Reading substitutions in a minibinder against sirohydrochlorin cobaltochelatase

The binder covers a surface of sirohydrochlorin cobaltochelatase from Brachymonas denitrificans where several loops meet the side of a helix. The binder is a helical protein of 71 residues. All structures and outcomes here are computed, with each change judged by how a prediction rates the interface, and none is measured.

Target sequence: MTEMDGALLVAHGSRDPAWSQPFEAVAQLLKAGRPGLAVELGFVEIQEPKCLAAGDALARQGCRHVLVIPMFLGAGHHVRVDMAKLLEQLSANWRGVEWRLAPAIGEMPAFHQAVAGVLNEALRTRLDV

Starting binder: MEDEFDFLDEMDEEELLAFIDSAFLFYLLMAILMANSGGFGFSSKEARKAMKSFLRNIREAIKVLEKKKKQ

Predicted starting complex, target first:
């Protein structure tokens, strides 16, 4: 398996100005943990940058193998259709880049473990100050 | 005149459900980031604001969804 050199996080947008903050924080955490990985966040609707523009940015950075990660708890029909269209467009625009679709983050066993980890930490340590 | 949530009126039921999904993930990410305290600039005041934003987005999306089911 070829190592991924790019990650495209895909979320739904909102007009709420604070909406992107947790998604951006996760993107920065991912980048900090993997310094050679390019990471971009894009939105399917409402908010900028849109997914296609974010994917274009990864290709322009020289990525050859990009994991596309839907930032949803579950991939219903709408999400699956939107992701298929996005990958089709990105592949057409950037023939030299492999775009691979991950499961929606909420469907990943690793996400379930991360959530449980937060809960375990809260149970073991109290906020004492 | 213009409503902060008027963009929801243009969504069909499946997109509204995807938006609601995103709101829950937004809230879960906020909770995770708060548990890692001090790392990413979220105060408890910002967390309360995010919680209120989450509840508003969910409430408004449900209202639109209920209108569409009535006809």
């Amino acid at each position: 398996m070829t190592e991924m050199d790019g990650a495209l996080l895909v979320a739904h947008g909102s007009r709420d100005p604070a909406w992107s903050q947790p998604f951006e924080a996760v993107a920065q955490l991912l980048k900090a943990g993997r310094p050679g990985l390019a990471v971009e966040l894009g939105f399917v609707e409402i908010q900028e940058p849109k997914c296609l523009a974010a994917g274009d940015a990864l290709a322009r950075q020289g990525c050859r193998h990009v994991l596309v990660i839907p930032m949803f708890l579950g991939a219903g029909h709408h999400v699956r259709v939107d992701m298929a269209k996005l990958l089709e467009q990105l592949s057409a625009n950037w023939r030299g880049v492999e775009w691979r679709l991950a499961p929606a983050i909420g469907e990943m066993p690793a996400f379930h473990q991360a959530v449980a980890g937060v809960l375990n930490e809260a149970l073991r340590t109290r906020l004492d100050v | 005149m213009e409503d902060e949530f008027d963009f929801l009126d243009e969504m069909d039921e499946e997109e509204l459900l995807a938006f609601i999904d995103s709101a829950f993930l937004f809230y879960l990410l906020m909770a995770i980031l708060m548990a890692n305290s001090g790392g990413f600039g979220f105060s408890s005041k910002e967390a309360r604001k995010a919680m209120k934003s989450f509840l508003r987005n969910i409430r408004e999306a449900i209202k639109v969804l209920e209108k569409k089911k009535k006809q």

Each variant is built on and compared with the reference, the best design so far. Substitutions always refer to the binder.

What does L25Y do to a second-helix leucine that rests against the target's Phe23, Met71, Phe72, Leu73, Ile105 and Phe111? The variant is predicted to bind more weakly, and no reliable pose emerges. This greasy pocket probably accommodates a bulky ring with a polar tip poorly.

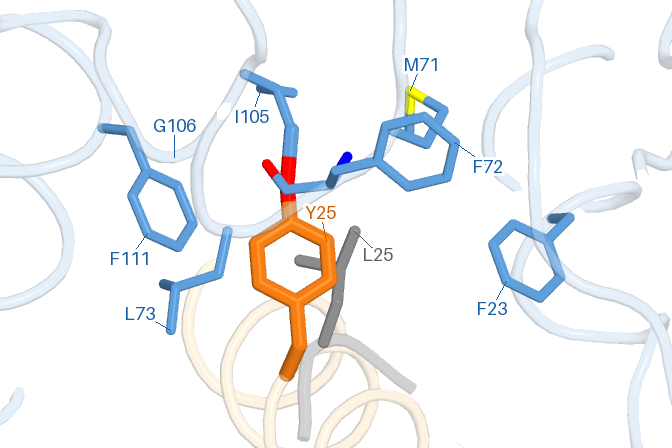
L25Y beside target Phe23, Met71, Leu73 and Ile105, with the old side chain gray, the new one orange and target residues blue. These views use one predicted model apiece and draw its polar contacts as dashes; the text goes by what most predictions agree on, which may be fewer bonds.

How does N57L fare in the third helix, where the asparagine leans on the target's Trp19? It is predicted to diminish binding, and the binder cannot be placed with confidence. Leucine might seem a natural partner for tryptophan, so that contact does not explain the result.

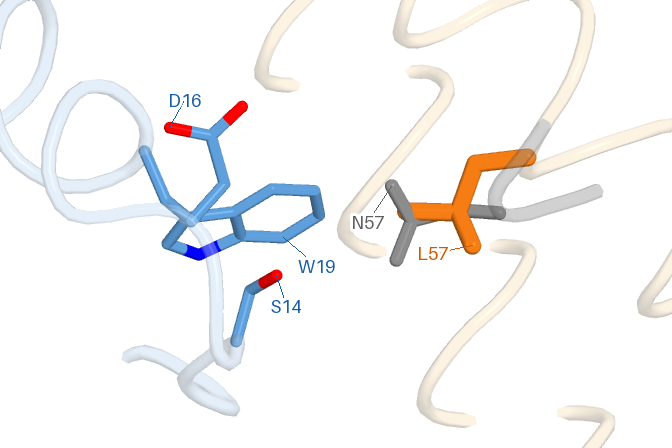
N57L with target Ser14, Asp16 and Trp19.

What follows from F7Y, at a first-helix ring lying on the target's Ser14, Arg15 and Ile46? The result is a predicted gain, and this variant becomes the reference. Tyrosine still packs against Arg15 and Ile46, and now hydrogen-bonds to Ser14 and the Arg15 backbone. Its hydroxyl likely suits this polar loop.

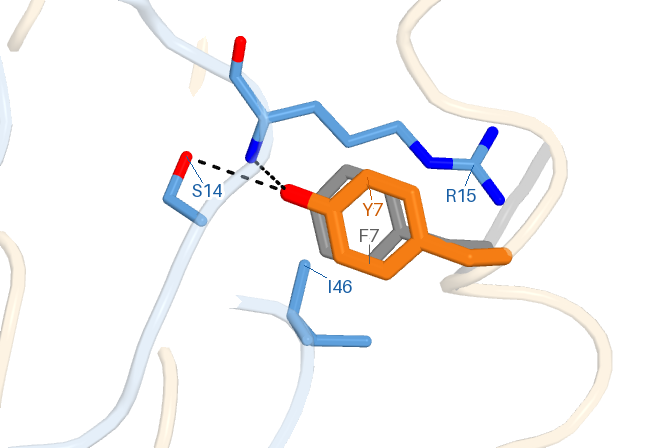
F7Y with target Ser14, Arg15 and Ile46.

What happens with F19S, where the phenylalanine covers the target's His12 and Ser14? The variant is predicted to bind far more weakly and has no dependable pose. Serine presumably cannot replace the ring's broad surface.

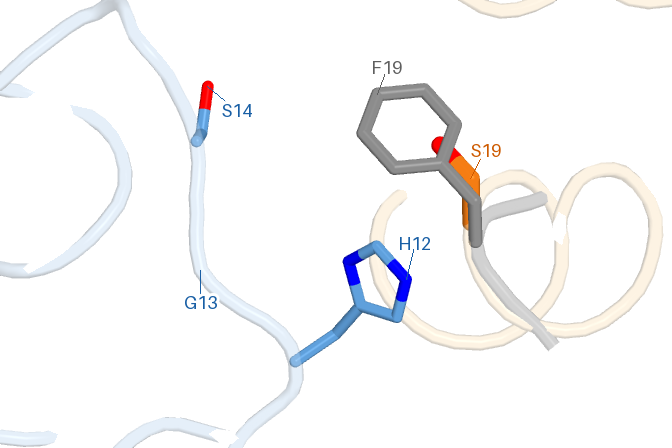
F19S with target His12, Gly13 and Ser14.

What about E15D with M30S? The glutamate touches the target's His78 and sits near the like-charged Glu45, while the methionine rests on its Pro22. The pair is predicted to be neutral and is not kept. Aspartate hydrogen-bonds to target His12 and His78 but remains near Glu45, and serine only grazes Pro22. The effects may cancel, or both may be small.

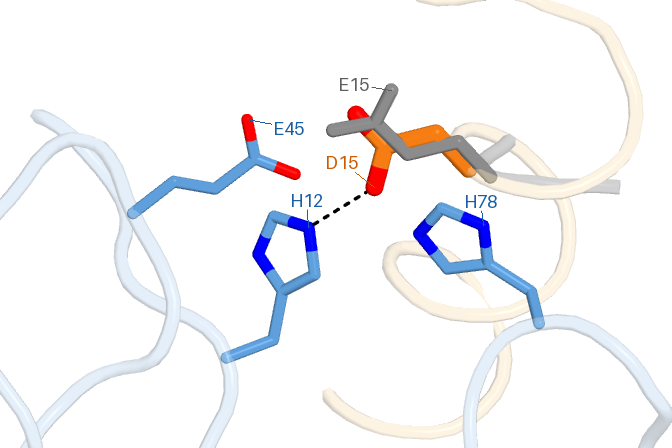
E15D with target His12, Glu45 and His78.

How does S53N affect a position that hydrogen-bonds to the target's Asp16? It is predicted to be deleterious. Asparagine makes little contact with Asp16, and the binder's Asn57 loses the hydrogen bonds it makes to target Ser14 and Asp16 in the current reference. The larger side chain seems to upset this polar cluster.

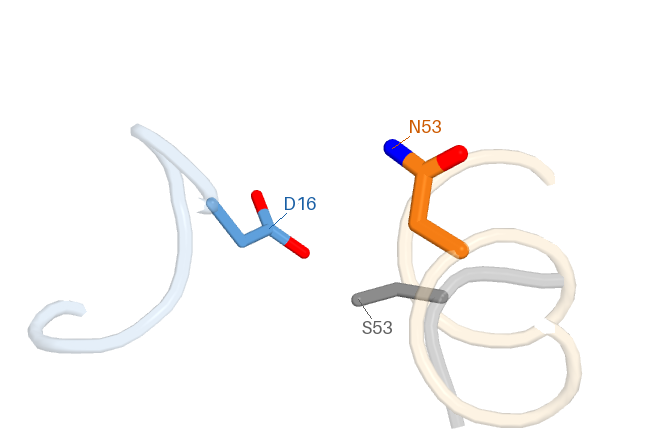
S53N with target Asp16.

What does N57K do, given that the asparagine bonds to the target's Ser14 and Asp16 and touches its Trp19? The predicted loss is large, with no trustworthy pose. Although lysine complements aspartate in charge, the leucine and lysine results together suggest a need for a short amide that can both donate and accept hydrogen bonds.

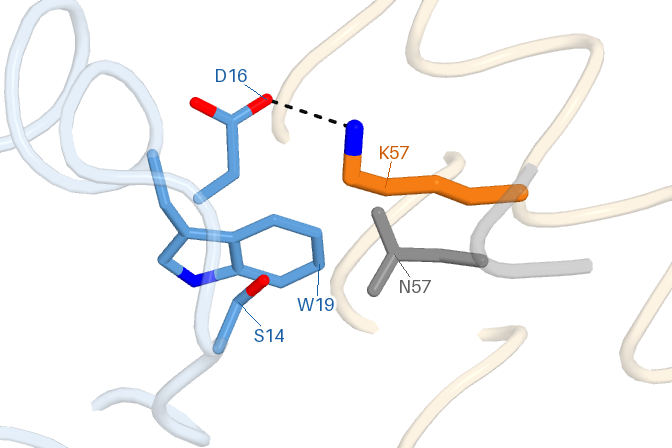
N57K with target Ser14, Asp16 and Trp19.

How does L25H fare in the pocket where leucine meets the target's Phe23, Met71, Phe72, Leu73, Ile105 and Phe111? It is predicted to diminish binding sharply, leaving the pose uncertain. Histidine is smaller than tyrosine, so polarity or flat shape is a likelier shared problem than size alone.

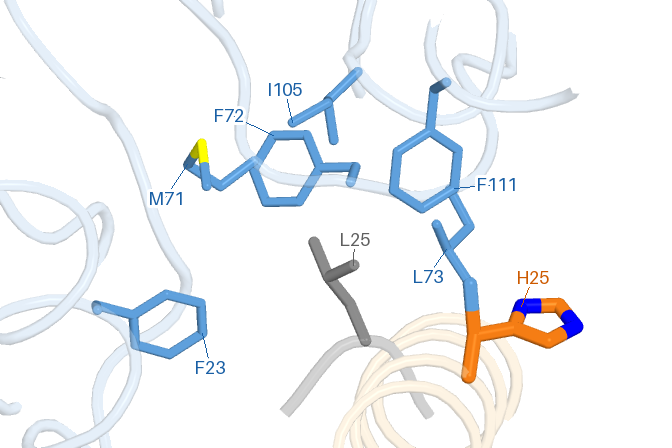
L25H with target Phe23, Met71, Leu73 and Ile105.

What comes of combining D21L and L33E? The aspartate touches the target's Phe72 and Leu73 and hydrogen-bonds to the backbone of Leu73 and Gly74, while the leucine lies on its Pro22 and Ala25. The variant is predicted to bind much more weakly, without a settled pose. Removing backbone bonds or putting charge on a nonpolar patch could each be responsible.

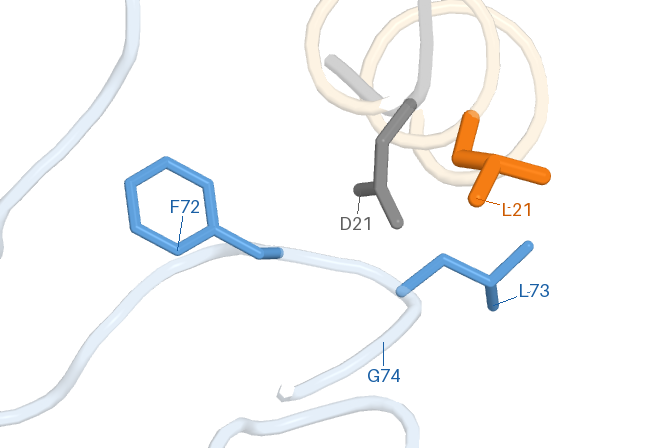
D21L with target Phe72, Leu73 and Gly74.

What does F19T do where the ring covers the target's His12 and Ser14? This substitution is predicted to be strongly deleterious, and no convincing complex forms in the model. Like serine, threonine is probably too small to cover the loop.

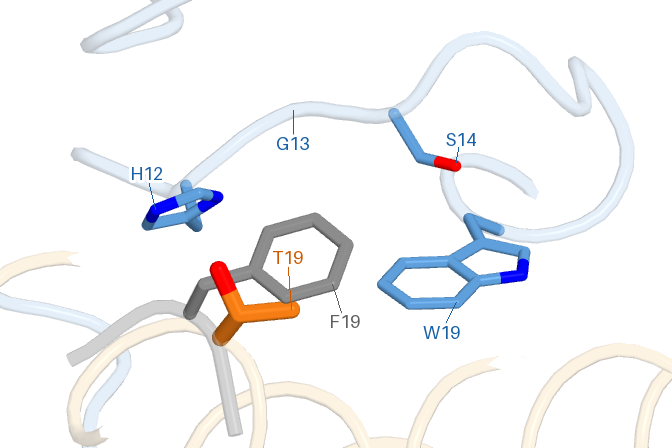
F19T with target His12, Gly13, Ser14 and Trp19.

What is the effect of F26L, at a ring that meets the target's Trp19, Pro22 and Phe23? It is predicted to boost binding and enters the reference. Leucine keeps the same partners, and the binder's Phe40 and Phe42 pick up target Leu29 and Gln21, respectively. A smaller side chain may let the binder settle better against the target helix.

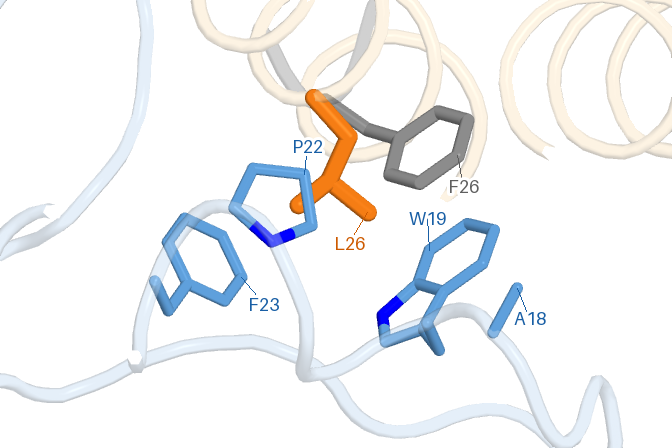
F26L with target Trp19, Pro22 and Phe23.

How do A18L and S22T fare together? The alanine only brushes the target's Phe72 and Val79, and the serine scarcely reaches its His12, Trp19, Met71 and Phe72. The variant is predicted to bind more tightly, and both substitutions are carried forward. Leucine packs against target His12 and Phe72, while threonine bonds to the His12 backbone and touches His12, Trp19 and Phe23. Both plausibly fill spare room, but neither can be credited alone.

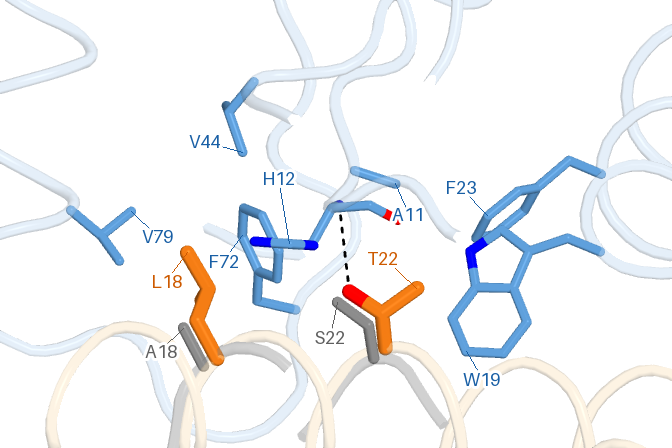
A18L and S22T with target His12, Trp19, Phe23 and Phe72.

What does L26F do in this setting, where the leucine contacts the target's Trp19, Pro22 and Phe23? Restoring the ring brings a large predicted loss. It reaches target Ala11 but leaves Phe23, as do the binder's Thr22 and Leu25. Phenylalanine apparently crowds the interface, perhaps more so now that position 22 is larger.

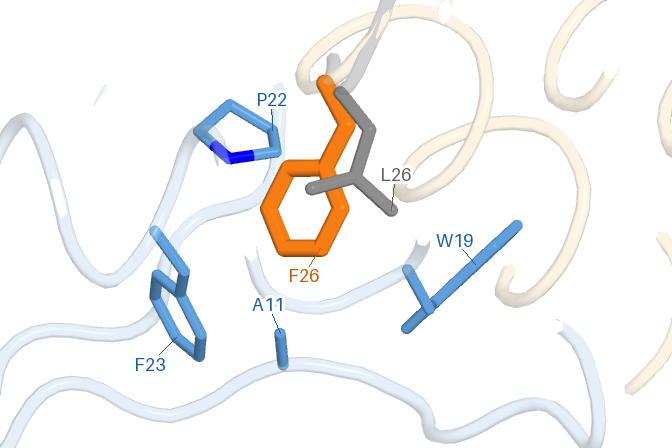
L26F with target Ala11, Trp19, Pro22 and Phe23.

What about F19H, where the phenylalanine now touches the target's His12, Ser14 and Trp19? Predicted binding is about unchanged, so the reference stands. Histidine keeps those partners and hydrogen-bonds to His12, while the binder's Glu15 and Thr22 lose their bonds to that residue. A flat ring seems to matter more here than pure hydrophobicity.

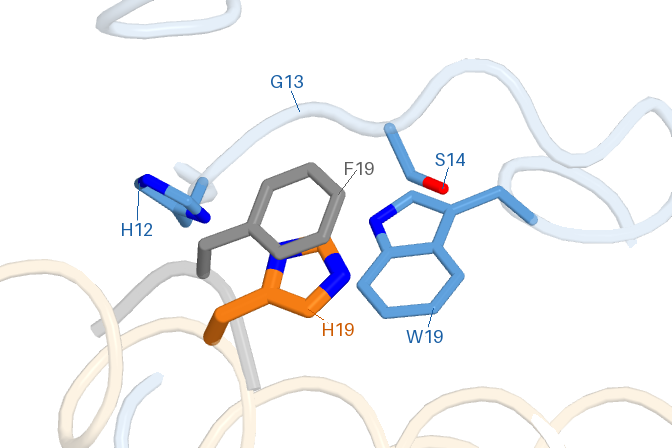
F19H with target His12, Ser14 and Trp19.

How does F54Y affect a third-helix ring resting on the target's Ala18, Trp19 and Pro22? It is predicted to be neutral and is not adopted. Tyrosine preserves the packing and adds a hydrogen bond to the Ala18 backbone, which may only repay the cost of taking its hydroxyl out of water.

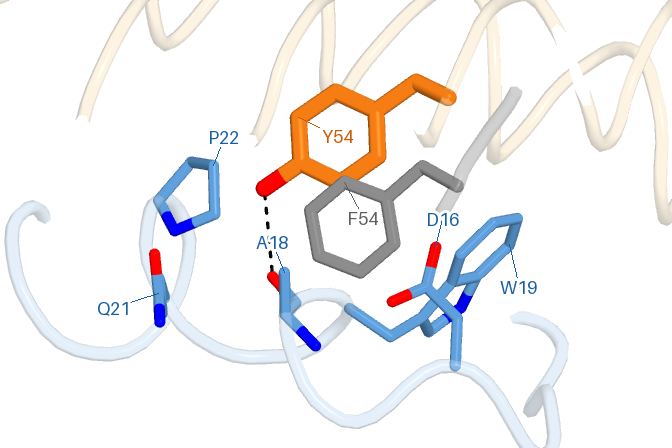
F54Y with target Ala18, Trp19 and Pro22.

What follows from F19M with D21M? The phenylalanine contacts the target's His12, Ser14 and Trp19, and the aspartate touches its Phe72 and Leu73 and bonds to the Leu73 and Gly74 backbone. Together they are predicted to diminish binding greatly. The binder's Met19 retains only Trp19, and its Met21 hardly reaches Leu73 and Gly74. Both target loops lose contacts, so either substitution could be the cause.

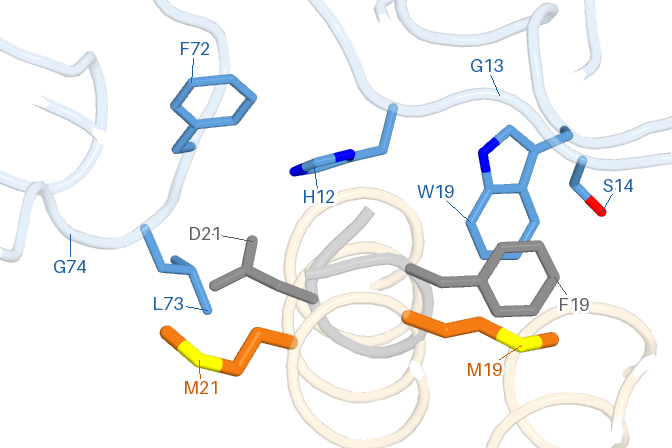
F19M and D21M with target His12, Ser14, Trp19, Leu73 and Gly74.

What does E15I do to a glutamate that touches and hydrogen-bonds to the target's His12, close to its Glu45? The prediction is essentially level, and the reference is retained. Isoleucine still packs against His12. Losing the bond may be balanced by relief from charge repulsion.

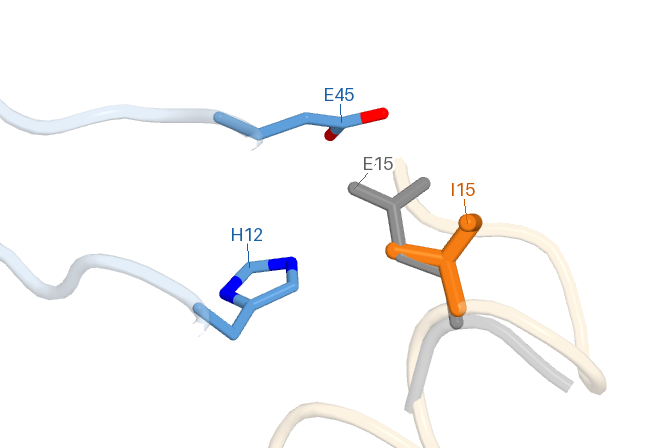
E15I with target His12 and Glu45.

How does M11S fare in the binder loop, where methionine lies against the target's His12 and Ile46? The variant is predicted to bind far more weakly. Serine finds no consistent partner, the binder's Tyr7 loses its bond to the target's Arg15 backbone, and its Glu15 lets go of His12. The long nonpolar side chain probably holds this region in place.

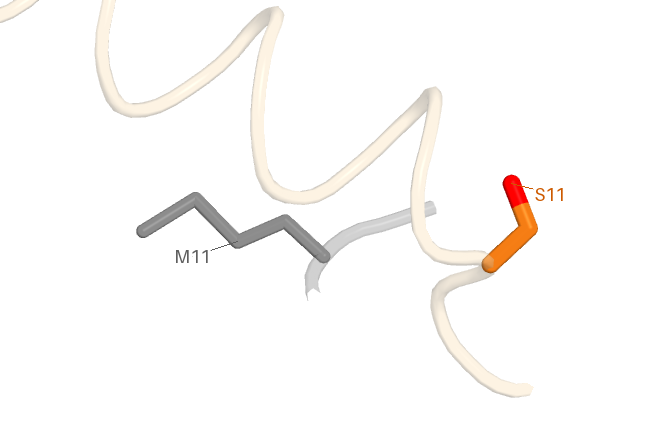
M11S with the old binder overlaid on the new pose and no target residue near enough to draw.

The best design carries F7Y, A18L, S22T and F26L. It is predicted to bind far more tightly than the starting binder, with a confidently modelled interface.

Final binder: MEDEFDYLDEMDEEELLLFIDTAFLLYLLMAILMANSGGFGFSSKEARKAMKSFLRNIREAIKVLEKKKKQ

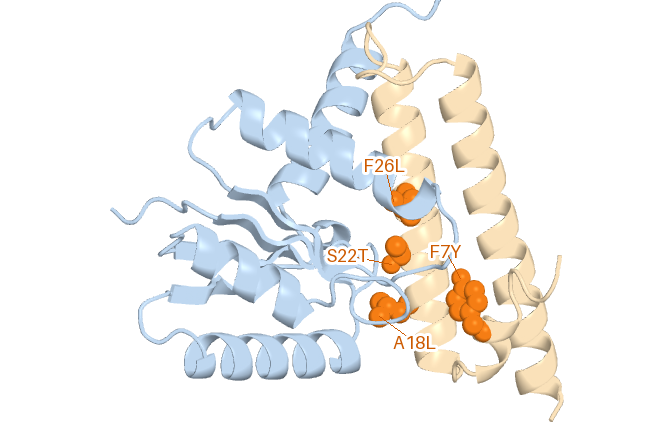
The final complex, with the target pale blue, the binder pale orange and side chains that differ from the start as orange spheres.

Against this target, the predictions favor closely fitted nonpolar side chains along the binder's second helix. Leucine at 25 suits the pocket around target Phe23, Met71, Leu73 and Ile105, and leucine at 26 suits target Trp19, Pro22 and Phe23. The target's His12 loop is best met by tyrosine at binder position 7, methionine at 11, phenylalanine or histidine at 19, and the pairing of Leu18 with Thr22. Binder Ser53 and Asn57 supply short polar groups for the target's Asp16 and Ser14. Binder Asp21 appears worth keeping for its backbone bonds, although it is only ever changed alongside another residue. Position 15 is tolerant, and 54 accepts phenylalanine or tyrosine.

The predictions disfavor polar rings at 25, phenylalanine at 26, small polar residues at 11 or 19, asparagine at 53, and leucine or lysine at 57.